Client: A lone tryptophan marks this site on bacterial holo-[acyl-carrier-protein] synthase, amid hydrophobic and basic side chains.

The target sequence is: MIIGLGIDLVEVPRIEKVLTKHQKRFLNRILTEKEKNAISRKRFIATYVAAYFATKEACSKALGTGLRGVSWKEMELLHEPSGKPFMRLHGRALERFKFLGGKRIHVSLSHERLYATAIVIIED

My starting minibinder is: QRRREEEEEAERQYELRLAIRLLLGPNPTEEDAEELKREFEEEGDEELVEKMEEELERMRRRRRRQ

Co-folded model of the target and the binder:
């Protein structure tokens, strides 16, 4: 049974502008080391950062906001060798997931030059 | 001309809010916001300092309503 659902849509150019001034600081606040490594060789990182952010936003919505101090890095977006995305939760995000009775978390995302979007579903 | 300037200001404000959300996380504490504000003060980023003050005031108003 679905016990949580979140969707988010992010404009890539807005992410690009935000990244222009303090890129390293933003990446360090949003992305884990594994996530940063995954995009380290990409030419136009704003599209990927937008996708990560949209995913974490969707995940936060699916968990429902109740705990303060949760970091974006506690919602980690990873990929199987096939390229299939999956989420791994840590810390307070994981605690919230378990509190809700979560057993499975599903993610789907898409991005292009102008937009990134993501859907996160939590099942018991 | 005026309309263009208004649109540019609105865009700048949106980008500042997005920046702060990215740096603070989905549900920050007041302490997190105060610490981030000090970092921007040390860096001399007055636009972000001003925006952080707005966010802190918003957070304090929410706390009072609880």

Consultant: Every structure and binding verdict here comes from computation, not experiment. Each candidate is compared with the baseline, the best design so far.

Client: Binder Leu18 packs against target Arg14, Val18 and Phe53. Does L18R impair binding?

Consultant: Yes, severely, by prediction. No reliable pose emerges, probably because a charge enters a hydrophobic patch beside an arginine.

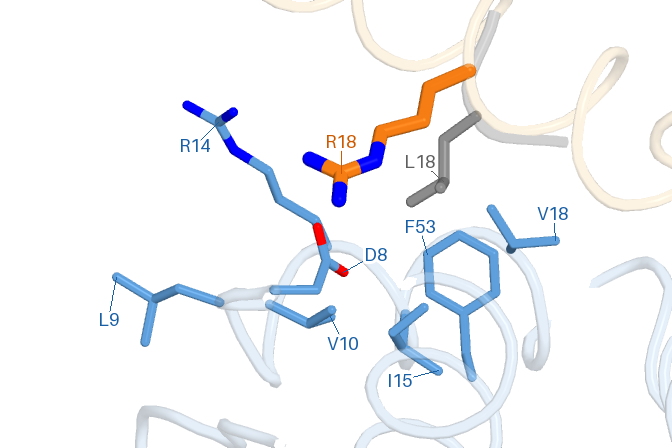
L18R near target Arg14, Val18 and Phe53, with the old side chain gray, the new orange and target residues blue. Throughout, dashed lines are the polar contacts of just the one model drawn; the description keeps to bonds found in a majority of the models.

Client: Binder Glu15 pairs with target Lys17, and Pro26 rests on target Val70 and Trp72. Say what E15D with P26N does to the interaction.

Consultant: It is predicted to loosen greatly, with no dependable pose. Shorter reach or lost proline packing could be responsible.

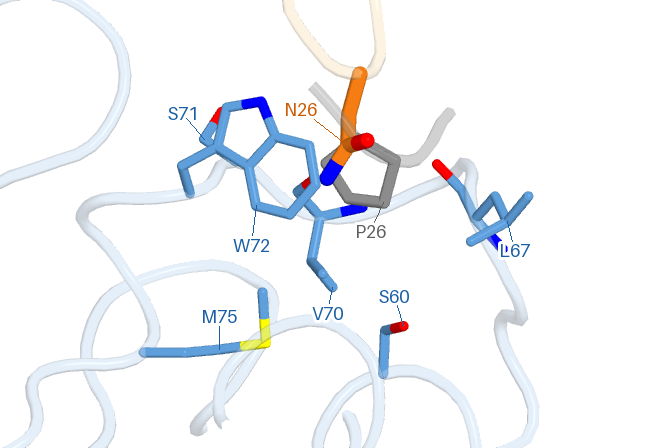
P26N near target Val70 and Trp72.

Client: Binder Asn27 touches target Leu67 and Arg68 and bonds backbone to backbone with Gly69; Leu36 grazes target Arg25 and Arg29. How would you describe the impact of N27I with L36Q?

Consultant: Negative, most likely. The pose is uncertain. Branched isoleucine may distort the loop, though either replacement could matter.

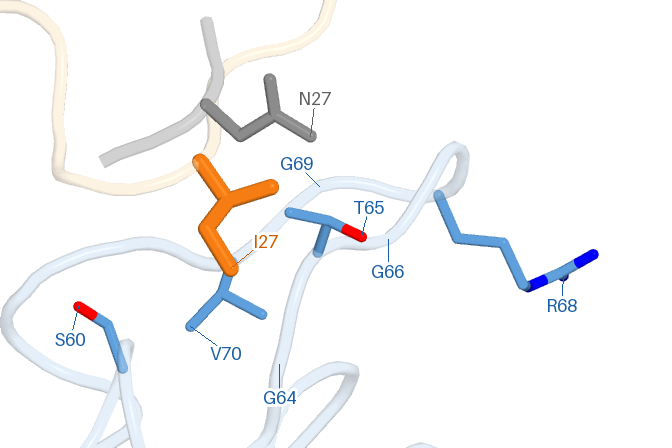
N27I near target Arg68 and Gly69.

Client: Binder Ala19 meets target Val18 and Phe26; Leu23 meets target Arg25, Phe26 and Arg29. Would a variant with A19E and L23R lose grip?

Consultant: Yes, its modelled grip loosens, and its placement is unclear. Both put charge near Phe26, which plausibly prefers nonpolar neighbours.

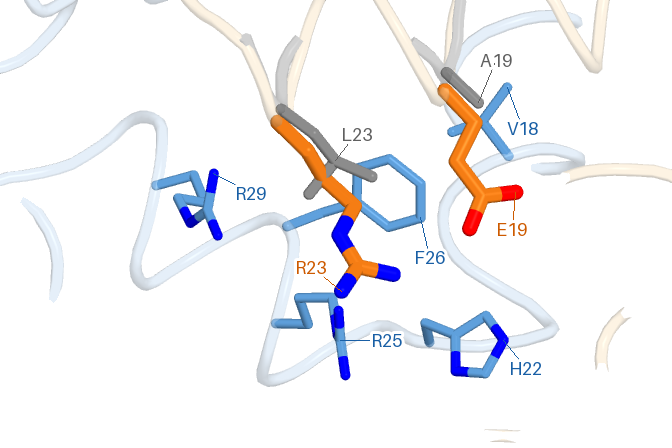
A19E and L23R, overlaid on the earlier pose, near target Val18, Phe26 and Arg29.

Client: Binder Leu22 packs against target Phe26, Ile30 and Phe53, and Pro26 against target Val70 and Trp72. Is binding worse or better with L22I and P26D?

Consultant: Far worse, computationally, with no trustworthy pose. Isoleucine may fit poorly, or aspartate may spoil the tryptophan contact.

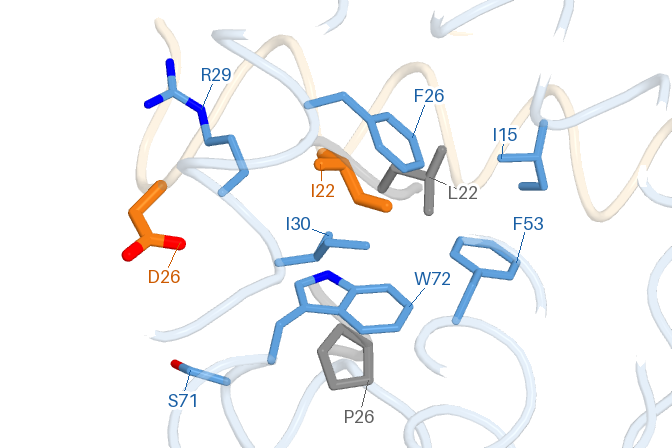
L22I and P26D near target Phe26, Phe53 and Trp72.

Client: Binder Glu39 forms salt bridges with target Arg25 and Arg29, and Phe40 leans on that Arg25. Does E39F with F40G impair binding?

Consultant: Yes, predicted binding falls sharply, and no pose is convincing. The pair removes an acid and a packing partner, and glycine may weaken the second helix.

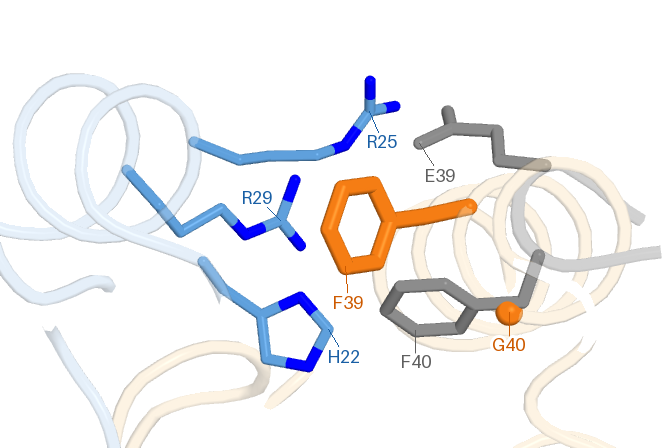
E39F and F40G near target Arg25 and Arg29.

Client: Binder Glu11 pairs with target Arg14 and Lys17. Say what E11K does.

Consultant: Nothing notable; the predicted interaction holds. The lysine packs against target Arg14 despite their like charges. Binder Glu15 switches from Lys17 to that arginine, perhaps compensating.

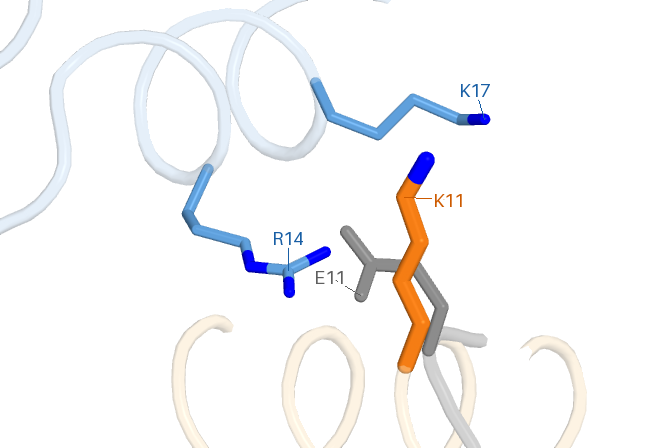
E11K near target Arg14 and Lys17.

Client: How would you describe E11A with A19G, removing those salt bridges and the methyl against target Val18 and Phe26?

Consultant: Negligible in impact, most likely. Both new residues make only faint contact, and binder Glu15 again takes over target Arg14. The starting design remains the baseline.

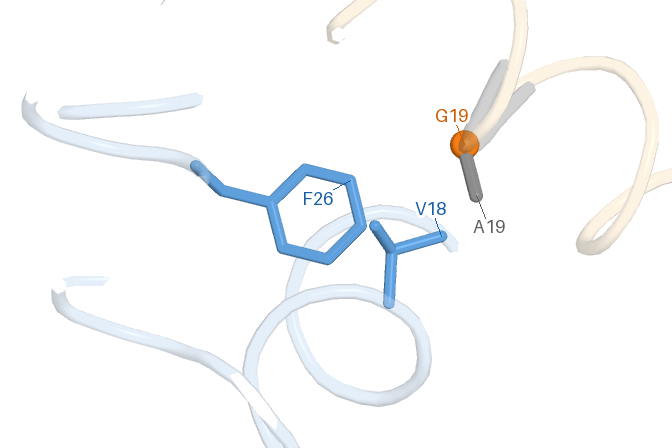
A19G near target Val18 and Phe26.

Client: Binder Glu15 both packs and forms a salt bridge with target Lys17. Would the E15V variant lose grip?

Consultant: No, its grip is expected to tighten. Valine keeps the packing without the bridge, suggesting that nonpolar contact with the lysine's carbon chain suits this spot. This becomes the baseline.

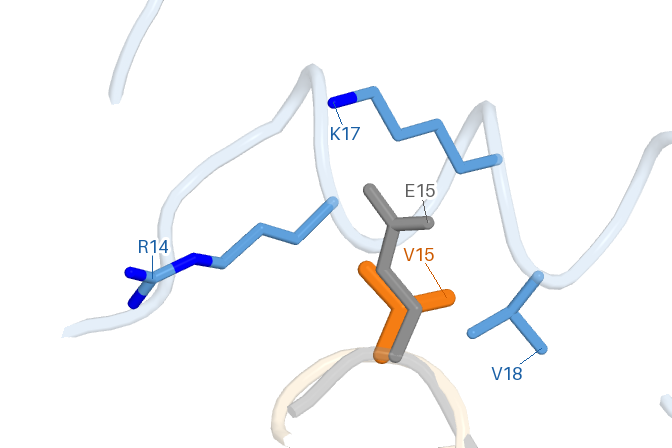
E15V near target Arg14, Lys17 and Val18.

Client: Binder Tyr14 lies against target Arg14; Leu22 now touches target Val18, Phe26, Ile30 and Phe53. Is binding worse or better with Y14R and L22M?

Consultant: Better, by prediction, so both carry forward. Met22 keeps those contacts and reaches target Ile15, as binder Leu18 now does. The new arginine packs against target Arg14 despite the charge. Flexible methionine may fill the patch better, but neither replacement is isolated.

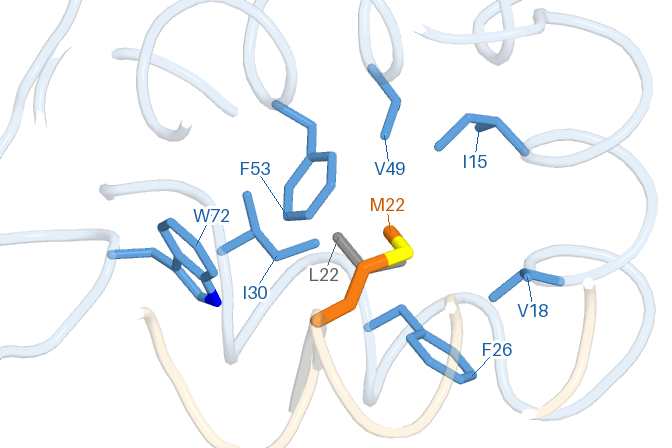
L22M near target Ile15, Phe26 and Phe53.

Client: Binder Glu11 pairs with target Arg14 while sitting close to the target's own Glu11. Does E11R impair binding?

Consultant: Yes, heavily in the model, leaving no credible pose. With Glu15 gone from the binder, nothing may remain there to offset the gathering positive charges.

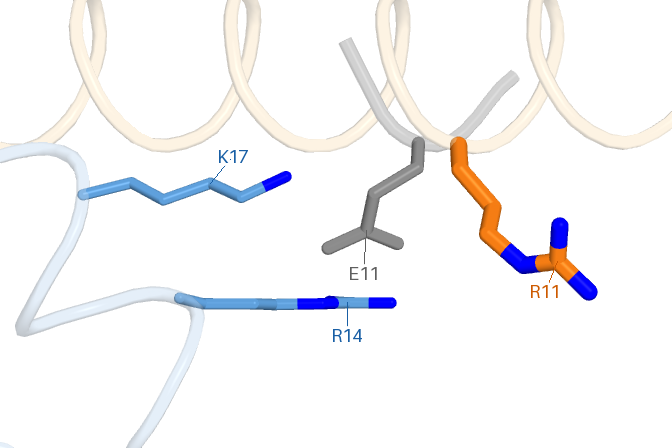
E11R near target Arg14 and Lys17.

Client: Binder Ile20 and Asp32 have no consistent target contact. Say what I20V with D32Q does.

Consultant: It tightens the predicted interaction, and both join the baseline. Gln32 touches target Gly69 and hydrogen-bonds to its backbone, while binder Phe40 and Glu43 gain target His22. Glutamine's longer reach is a plausible cause, though Val20, still out of contact, could help indirectly.

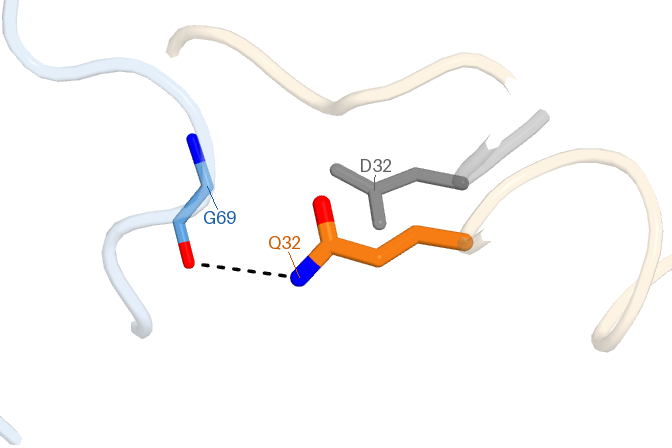
D32Q near target Gly69.

Client: Binder Met22 fills the patch around target Phe26 and Phe53; Gly25 brushes target Val70 and Trp72. How would you describe M22L with G25Y?

Consultant: Strongly negative, most likely, with no settled pose. Leucine fits in earlier designs, so I suspect tyrosine crowds the loop, but cannot separate the two.

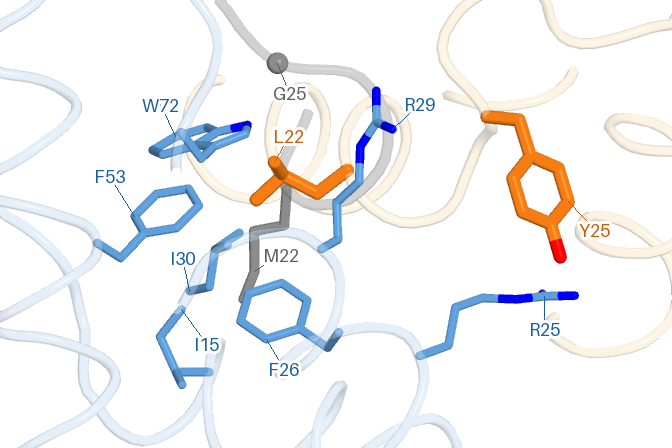
M22L and G25Y near target Phe26, Phe53 and Trp72.

Client: Binder Leu18 contacts target Arg14, Ile15, Val18 and Phe53; Glu43 bonds to target His22 and Arg25. Would L18I with E43D lose grip?

Consultant: Yes, its computed grip loosens greatly, and the pose is unresolved. Both keep their chemistry, so shape or reach probably matters.

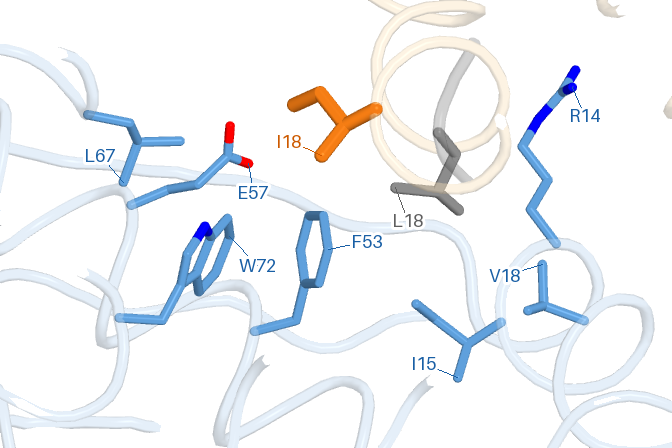
L18I near target Ile15, Val18 and Phe53.

Client: Binder Glu11 bridges target Arg14 and Lys17, and Leu18 sits against target Phe53. Is binding worse or better with E11Q and L18M?

Consultant: Much worse, by prediction. The binder shifts: Gln11 only grazes target Lys21, and Met18 loses Phe53, skimming target Arg14, Lys17 and Val18. Lost charge pairing or altered packing could explain it.

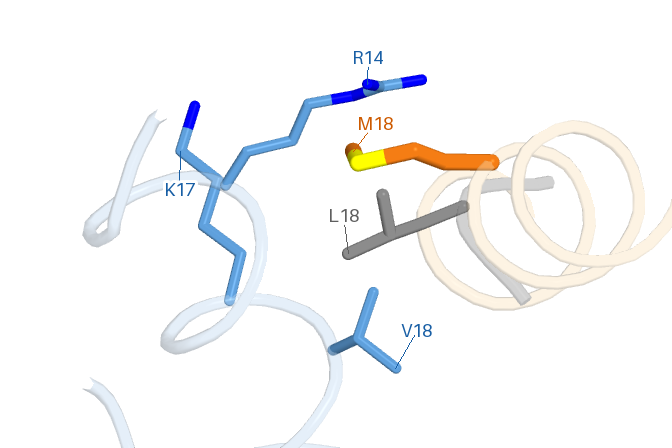
L18M near target Arg14, Lys17 and Val18, with the old binder overlaid on the new pose.

Client: Does E43S alone, replacing the binder's partner for target His22 and Arg25, impair binding?

Consultant: Yes, a large loss is predicted. Serine scarcely reaches Arg25, and binder Arg21 loses its backbone bond to target Trp72. The long acid seems to steady the wider interface.

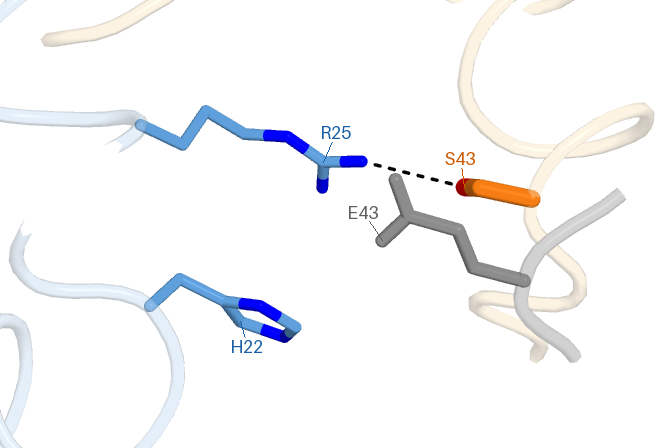
E43S near target His22 and Arg25.

Client: Binder Glu11 still pairs with target Arg14 and Lys17. Say what E11K does on this baseline.

Consultant: It loosens the modelled interaction drastically, with no reliable pose. The same replacement is neutral in the starting design, probably because Glu15 can compensate there. Now the binder has Val15 and an added arginine nearby.

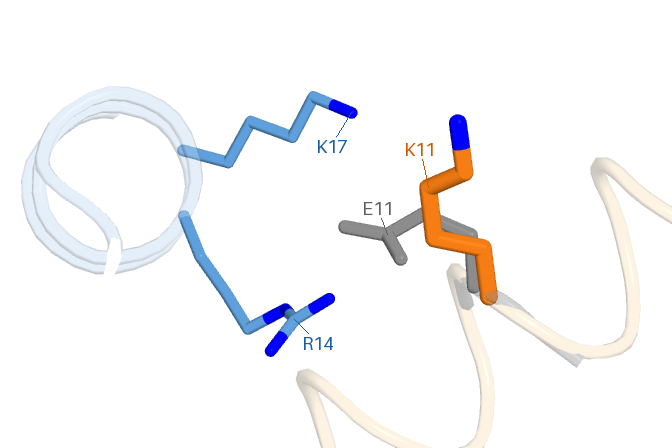
E11K, overlaid on the earlier pose, near target Arg14 and Lys17.

Client: Which design is best overall?

Consultant: The one carrying Y14R, E15V, I20V, L22M and D32Q. It is predicted to bind far better than the start, with a confidently modelled interface.

Its sequence is: QRRREEEEEAERQRVLRLAVRMLLGPNPTEEQAEELKREFEEEGDEELVEKMEEELERMRRRRRRQ

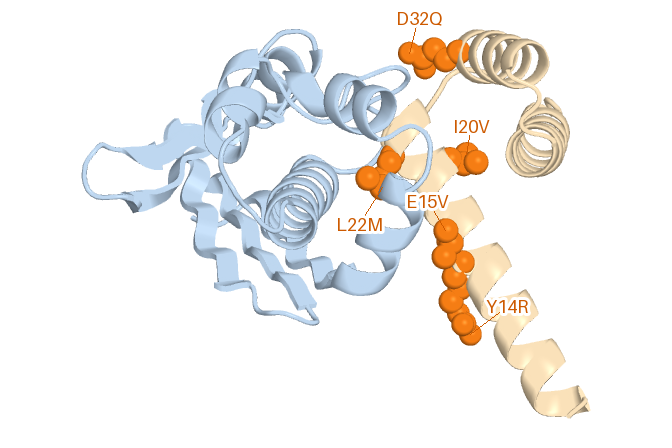
The final complex, target pale blue and binder pale orange, with side chains changed from the start as orange spheres.

Client: What does this target want from a binder?

Consultant: The predictions favor a nonpolar core of binder Leu18, Ala19, Met22 and Leu23 over target Ile15, Val18, Phe26, Ile30 and Phe53, with Val15 at its edge. Binder Arg21 pairs with target Glu57 and, with Pro26, meets Trp72, while Asn27 and Gln32 hold the backbone of target Gly69.

Around that core they favor long acids: binder Glu39 and Glu43 for target Arg25, with Arg29 and His22 as further partners, and binder Glu11 for target Arg14 and Lys17. They disfavor charge in the core, a short side chain at binder position 43, and a base at position 11 once Glu15 is gone. Reshaping Leu18 or altering the binder's loop at positions 25 to 27 also looks risky, though that evidence comes from paired replacements.